Side-chain preferences of a nanobody at a thioesterase surface

A glutamine on a helix of bacterial 4-hydroxybenzoyl-CoA thioesterase offers the nanobody studied here both a packing surface and a backbone hydrogen bond. Nearby lie an acidic loop and a second, alanine-rich helix. All structures and binding outcomes here are predicted by computation, not measured.

The target sequence is: MSEPRPQPGRRADFLHFHAIPTRWMDNDVYGHVNNVVYYSWFDTAVNHYLVQQGALDIEHGEVIGLVIETQCNYFASVAFPDLIEVGVRVAHLGRSSVRYELGIFKAGEESAAARGHFVHVYVDRASRRPVALPEALRAALMPLTLLMPG

The starting nanobody is: ELQLVESGGGLVQAGGSLTVSCAASGFALSNYATGWSRQAPGKERELVAAILILGIPTYADTVKGRFTISRDNAKNTLYLQMNSLKPEDTAMYYCAKYAPNSGPEKNYWGQGTQVTVSG

Co-folded model of the target and the binder:
């Protein structure tokens, strides 16, 4: 029995977009962006949004997000000098955890080149114990939980 | 010296409307995530609405479509327009400056303004 095949989805599946130019060194020896670079795009898109909205103070915040799970499916290759756009949605906003869904789009393309997720568990920086999501963080993430595409 | 002073609360019939406001001093509202939380007797304080640094509003599911948060940077004042009020909206409404990725003890809270919805 085969399991359902992952699908690339569309731009409409996502609620926030962050543009990232590819770099010369992102291409591997086969002429395409190496798969490990895609995870850096996930982190960049999410954390840039949180800083920009006042939800994340990297140096002084007492509550930090620890990544406990990441995953990515690849549907089409990307290469320098493509411009990519990272689509972000929050699939689950729990008491102390957040599941982000990410889509990697080449500029001008409607179907994702890659799609993945990662899960943050938010913990007190000192004790490392899970804590409730701070209000600023929850407020920044709630707009990204709206509307599952049709 | 930081201050958040709420006003505009009162008694309102179900289905009615009310605007509460929060005058801030000692900091600029536009530099922080700010918003409104509410606490009903015997319940925990819950986020109602917030406005982010870039002006993006967010709302709890229970108030979406009925409440509107806005910010006047020139007056350094935060507003919550509450329409189609329901008895379950009865609570003390607190204005807040939310600390980035920190526990609630790092937030700065106003004294609150009571909203009571009858009917």
């Amino acid at each position: 029995m085969s399991e359902p095949r992952p699908q690339p989805g569309r731009r409409a599946d996502f609620l926030h977009f962050h543009a990232i130019p590819t770099r010369w060194m992102d291409n591997d020896v086969y002429g395409h962006v190496n798969n490990v670079v895609y995870y850096s795009w996930f982190d960049t898109a999410v954390n840039h949004y949180l800083v920009q909205q006042g939800a994340l103070d990297i140096e002084h915040g007492e509550v930090i997000g620890l990544v406990i799970e990441t995953q990515c499916n690849y549907f089409a290759s990307v290469a320098f000098p493509d411009l990519i756009e990272v689509g972000v949605r929050v699939a689950h906003l729990g008491r102390s955890s957040v599941r982000y869904e990410l889509g990697i789009f080449k500029a001008g393309e409607e179907s994702a080149a890659a799609r993945g997720h990662f899960v943050h568990v938010y913990v007190d920086r000192a004790s490392r114990r899970p804590v409730a999501l701070p209000e600023a963080l929850r407020a920044a993430l709630m707009p990204l939980t709206l509307l599952m595409p049709g | 010296e930081l201050q958040l002073v709420e006003s505009g609360g009162g008694l309102v019939q179900a289905g009615g409307s009310l605007t509460v406001s929060c005058a801030a001093s000692g900091f600029a509202l536009s530099n922080y995530a700010t918003g409104w939380s509410r606490q009903a007797p015997g319940k925990e304080r819950e986020l109602v609405a917030a406005i982010l640094i870039l002006g993006i509003p967010t709302y709890a599911d229970t108030v979406k479509g009925r409440f509107t948060i806005s910010r006047d940077n020139a007056k350094n004042t935060l507003y919550l327009q509450m329409n189609s009020l329901k008895p379950e909206d009865t609570a003390m409404y607190y204005c807040a400056k939310y600390a980035p990725n920190s526990g609630p003890e790092k937030n700065y809270w106003g004294q609150g303004t009571q909203v009571t919805v009858s009917g």

Numbering is sequential along each chain and follows no antibody scheme. The binder's CDR2 loop meets that glutamine, target Gln53, while its CDR3 loop reaches the target segment from Gly54 to Val63. Each round makes one or more swaps in the parent, the best design so far.

Round 1 combines p.Leu52Tyr/p.Tyr98Arg/p.Lys106His. In CDR2, Leu52 rests against target Gln53, Ala139 and Ala140; in CDR3, Tyr98 lies on target Glu135 and Ala136, and Lys106 forms a salt bridge with target Glu62. Predicted binding is greatly reduced, and the parent stays. No reliable complex emerges, so the loss cannot be assigned to any one swap.

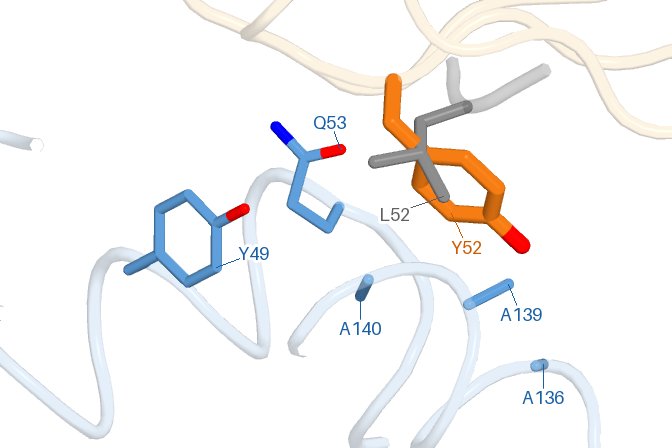
The p.Leu52Tyr swap, with the old side chain gray, the new one orange, and target residues including Gln53, Ala139 and Ala140 blue. These views use one predicted model apiece and draw its polar contacts as dashes; the description keeps to bonds found in a majority of the models.

Round 2 makes p.Asn101Pro in CDR3. The asparagine pairs its backbone with those of target Ala55, Glu62 and Val63, and its side chain bonds to the target backbone at Asp57 and Val63. The variant is a far poorer predicted binder and is dropped. Its placement is uncertain, but proline lacks both a backbone NH and a side-chain amide, so it probably cannot sustain this network.

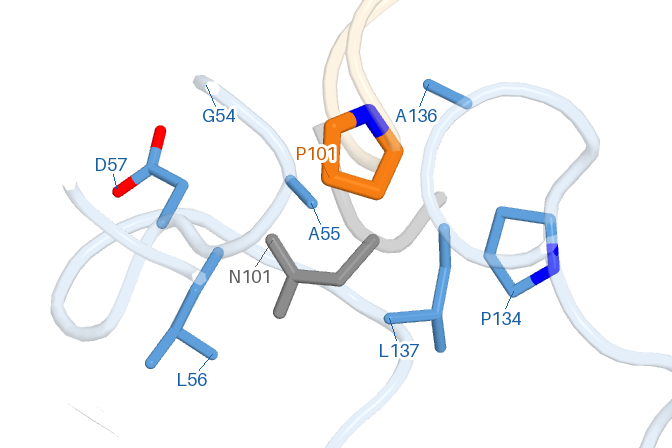
The p.Asn101Pro swap beside target Ala55, Leu56 and Asp57.

In round 3, p.Lys106Tyr replaces the lysine paired with target Glu62. Predicted binding is essentially unchanged, and the parent is retained. Tyrosine still leans on Glu62, binder Ser102 gains a hydrogen bond to that residue's backbone, and binder Glu105 no longer sits near its like charge. The salt bridge seems either dispensable or offset by these adjustments.

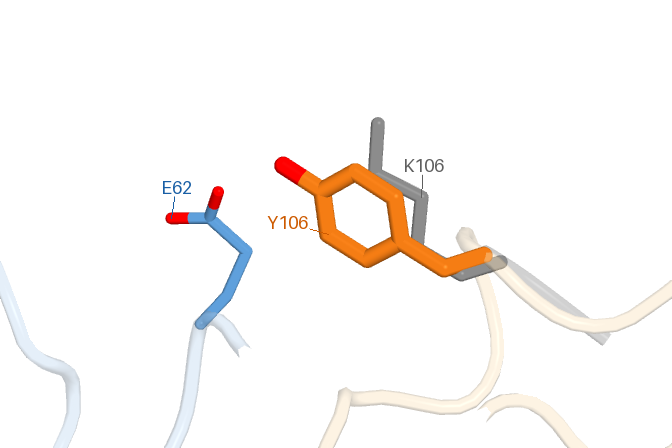
The p.Lys106Tyr swap beside target Glu62.

Round 4 tests p.Ile53Val in CDR2, where isoleucine touches target Gln53 and Gly54 and shares a backbone hydrogen bond with the former. Predicted binding is improved, and this variant becomes the parent. Valine keeps the bond and the packing at Gln53 but gives up Gly54. The smaller branched side chain may fit more easily, though the contacts do not explain the gain.

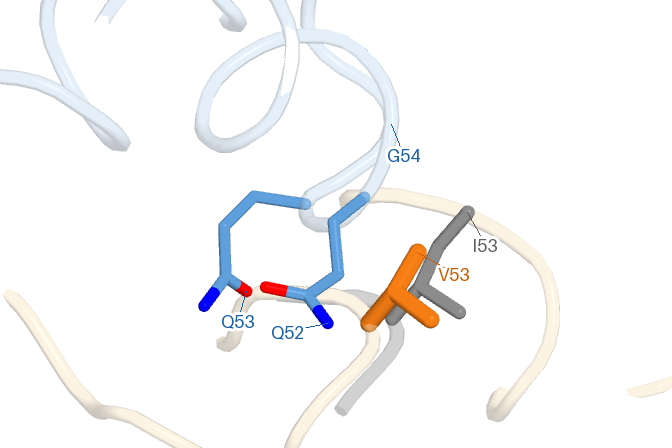
The p.Ile53Val swap with target Gln52, Gln53 and Gly54.

Round 5 introduces p.Leu52Arg at the leucine lying against target Gln53, Ala139 and Ala140. The variant is predicted to bind far more weakly and is set aside. There is no dependable model of its contacts, but a long, charged side chain is probably ill suited to a patch formed largely by alanine methyl groups.

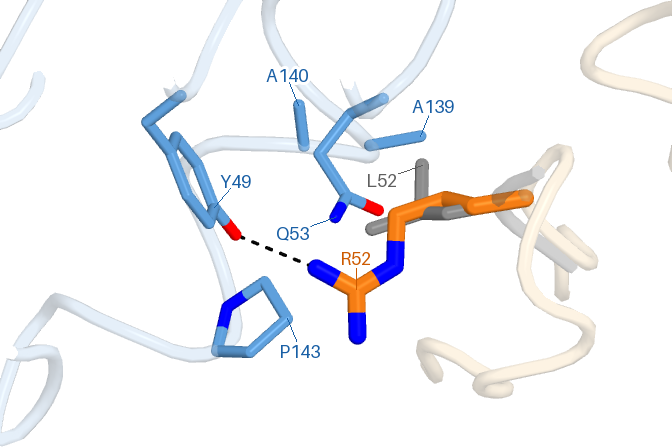
The p.Leu52Arg swap among target Tyr49, Gln53, Ala139 and Ala140.

Round 6 joins p.Ala33Tyr/p.Pro104Lys/p.Asn107Arg. Ala33 in CDR1 grazes target Gln53, Gly54 and Ala136; in CDR3, Pro104 brushes target Glu135 and Asn107 hydrogen-bonds to it. Together the swaps are predicted to diminish binding sharply, and none is kept. The binder finds no convincing position. Crowding by the tyrosine or loss of the asparagine's bond could contribute, but neither is tested alone.

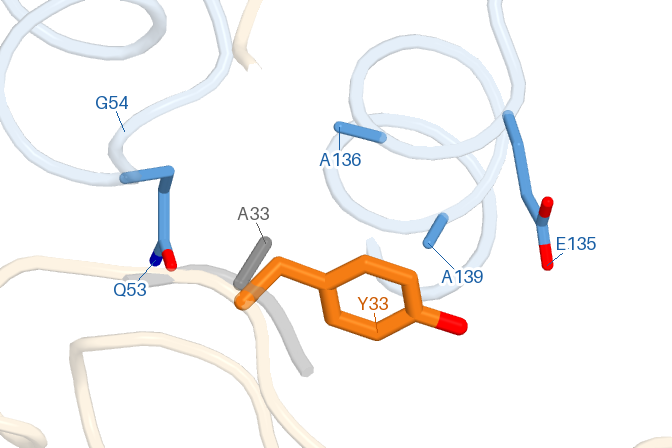
The p.Ala33Tyr swap near target Gln53, Gly54, Glu135 and Ala136.

In round 7, p.Leu52Phe puts an aromatic ring where leucine meets target Gln53, Ala139 and Ala140. Predicted binding is reduced, so leucine stays. Phenylalanine keeps those neighbours and adds target Ala136, but binder Leu54 loses its backbone bond to target Gln53, and binder Tyr98 loses its packing against target Glu135. The larger ring appears to fit at the expense of surrounding contacts.

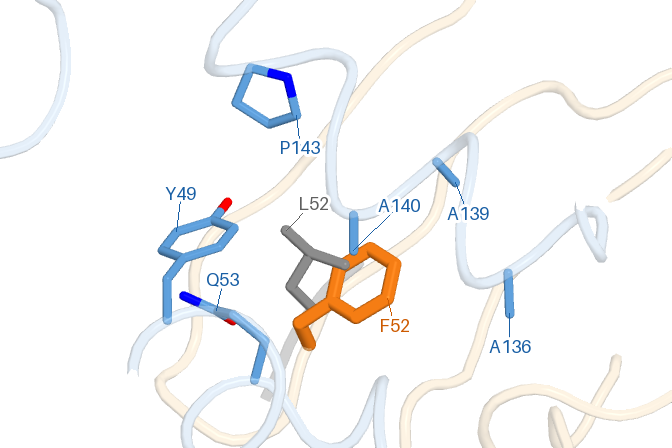
The p.Leu52Phe swap among target Gln53, Ala136, Ala139 and Ala140.

Round 8 makes p.Gly103Ser at a CDR3 glycine in only glancing contact with target Val63. Predicted binding is about the same, and the swap is not adopted. Serine hydrogen-bonds to target Glu62 through both backbone and side chain, and binder Ser102 settles against the same glutamate. These bonds may do little more than replace bonds to water.

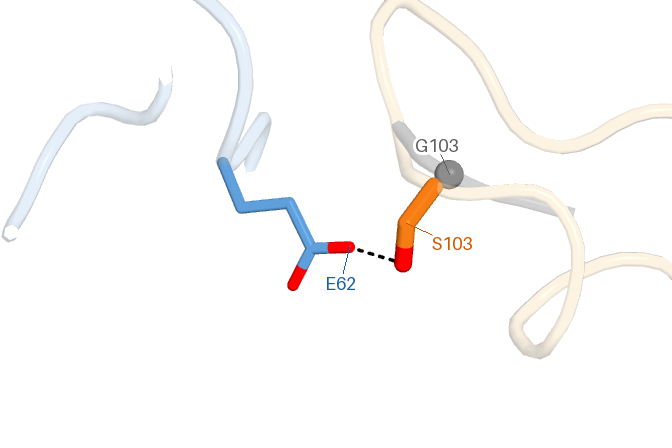
The p.Gly103Ser swap next to target Glu62.

Round 9 tests p.Pro100Asn in CDR3, where the proline ring sits against target Gly54, Leu56 and Asp57. The result is a much poorer predicted binder, and the parent stands. No trustworthy arrangement of the chains is obtained. Proline may supply both packing and a backbone restraint that positions binder Asn101.

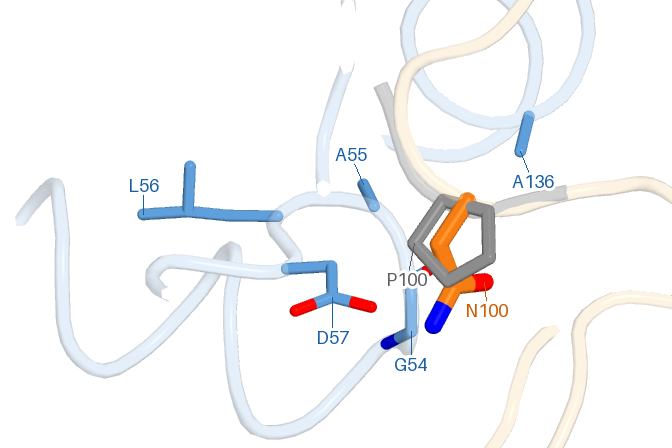
The p.Pro100Asn swap with target Gly54, Leu56 and Asp57.

In round 10, p.Pro100Ser replaces the same proline on target Gly54, Leu56 and Asp57. This variant is predicted to bind more weakly and is also dropped. Serine contacts target Ala55, Leu56 and Asp57 and bonds to the Gly54 backbone, while binder Ser102 bonds to the backbone of target Glu62. However, binder Asn101 loses its backbone pairing with target Ala55. Both replacements fit a loop-shaping role for proline, with the smaller serine perhaps easier to accommodate than asparagine.

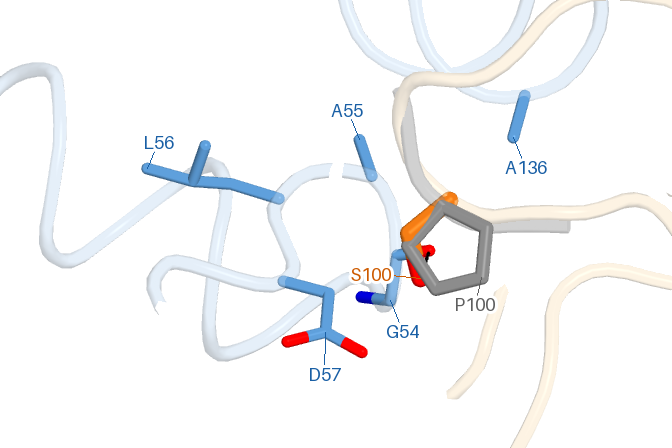
The p.Pro100Ser swap with target Gly54, Ala55, Leu56 and Asp57.

Round 11 introduces p.Thr58Ser at a CDR2 threonine resting on target Ala139 and Pro143. The swap is predicted to boost binding and joins Val53 in the parent. Serine preserves that packing and adds a hydrogen bond to the backbone of target Ala139. Removing the methyl group probably lets the hydroxyl turn toward the helix.

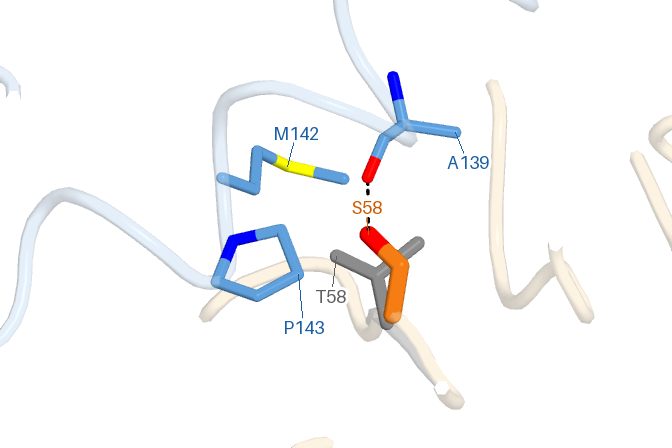
The p.Thr58Ser swap beside target Ala139, Met142 and Pro143.

Round 12 makes p.Leu52Asn, placing a polar group of similar size where leucine contacts target Gln53, Ala139 and Ala140. Predicted binding is greatly reduced, and leucine remains. Asparagine bonds to target Gln53 and the Ala139 backbone but packs only against Ala139. Despite some new packing elsewhere, binder Val53 and Leu54 lose their backbone bonds to target Gln53, and binder Leu47 leaves target Ala139. Taken with the other swaps here, this suggests a need for nonpolar character as well as moderate size.

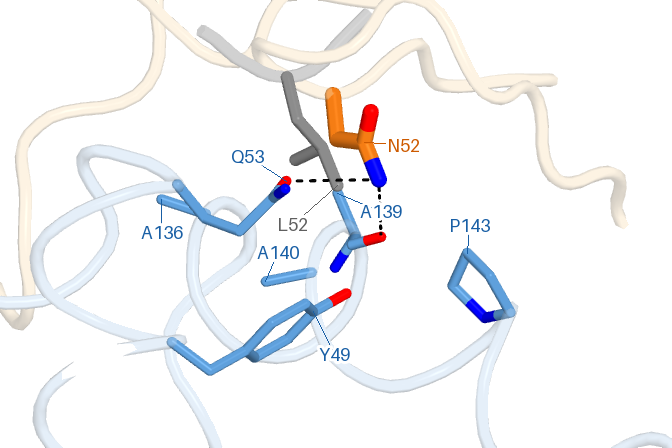
The p.Leu52Asn swap among target Gln53, Ala139 and Ala140.

In round 13, p.Tyr59Ser shortens a CDR2 tyrosine that only skims target Met142. Predicted binding is effectively unchanged, and the parent is kept. Serine makes similarly faint contact, suggesting that the ring contributes little at this edge of the interface.

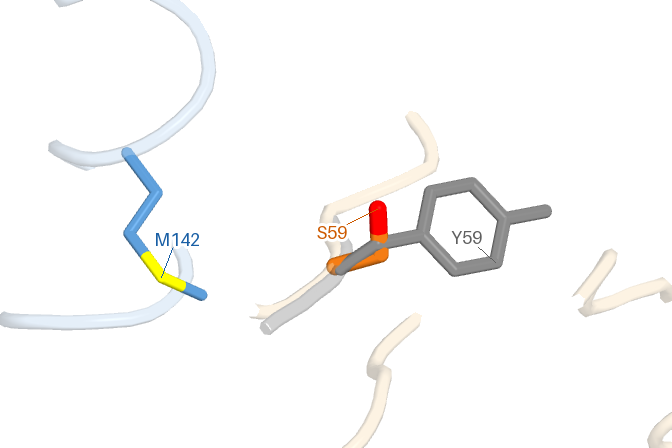
The p.Tyr59Ser swap near target Met142.

Round 14 combines p.Ala33Val/p.Glu105Asp/p.Lys106His. Binder Ala33 lightly touches target Gln53, Gly54 and Ala136, while binder Glu105 lies near the like-charged target Glu62, the salt-bridge partner of Lys106. The variant is predicted to bind more tightly and becomes the parent. Valine packs against target Gly54 and Ala136, aspartate makes no persistent target contact, and histidine both touches and hydrogen-bonds to target Glu62. Better filling and less repulsion are plausible causes, but no swap can be credited separately. The histidine also appears in round 1, so it is unlikely to explain that loss alone.

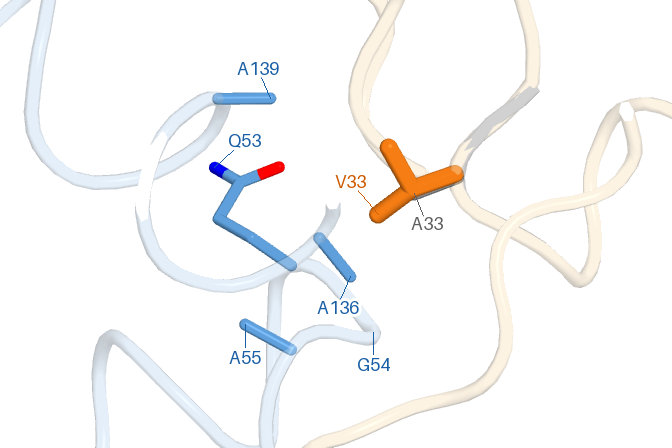
The p.Ala33Val swap near target Gln53, Gly54 and Ala136.

Round 15 tests p.Tyr98Phe, removing the hydroxyl from the CDR3 ring that lies on target Glu135 and Ala136. Predicted binding is about unchanged, and tyrosine is retained. Phenylalanine covers the same residues, so the ring probably provides the contact without help from the hydroxyl.

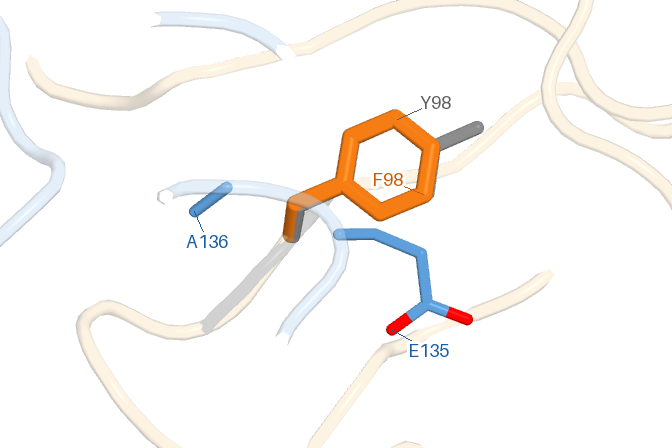
The p.Tyr98Phe swap against target Glu135 and Ala136.

The best design of the series is that of round 14, a far better predicted binder than the start, with a confidently modelled interface. It carries p.Ala33Val/p.Ile53Val/p.Thr58Ser/p.Glu105Asp/p.Lys106His.

Its sequence is: ELQLVESGGGLVQAGGSLTVSCAASGFALSNYVTGWSRQAPGKERELVAAILVLGIPSYADTVKGRFTISRDNAKNTLYLQMNSLKPEDTAMYYCAKYAPNSGPDHNYWGQGTQVTVSG

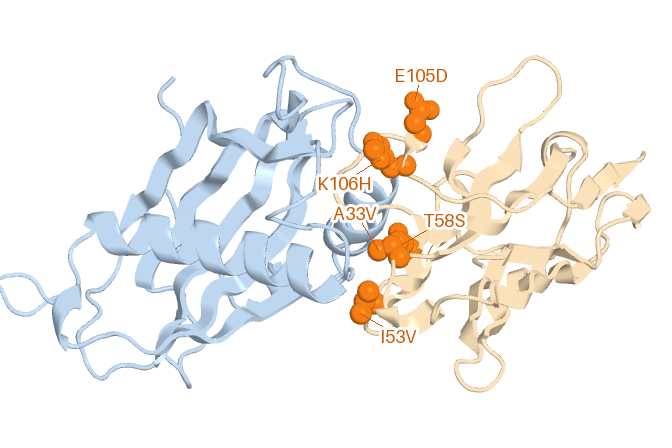
The whole final complex, with the target pale blue, the binder pale orange, and side chains that differ from the start as orange spheres.

The predictions favor a binder with two anchors. In CDR2, position 52 needs a medium-sized aliphatic side chain, with leucine the best tried, against target Gln53, Ala139 and Ala140, while the adjacent binder backbone bonds to Gln53. In CDR3, a rigid Pro100 and a hydrogen-bonding Asn101 engage the target from Ala55 to Val63. Around these anchors, compact side chains are favored: valine at binder position 53 and serine at 58. Binder Val33, Asp105 and His106 are supported as a group. Either tyrosine or phenylalanine serves at binder position 98, and Asn107 keeps its bond to target Glu135, although its own worth is untested.

The predictions argue against charged, polar or aromatic residues at binder position 52, against trading Pro100 for a small polar residue, and against proline at 101. They offer little reward for extra hydrogen bonds to target Glu62 alone, and they disfavor new contacts that cost the existing backbone bonds to target Gln53 or Ala55.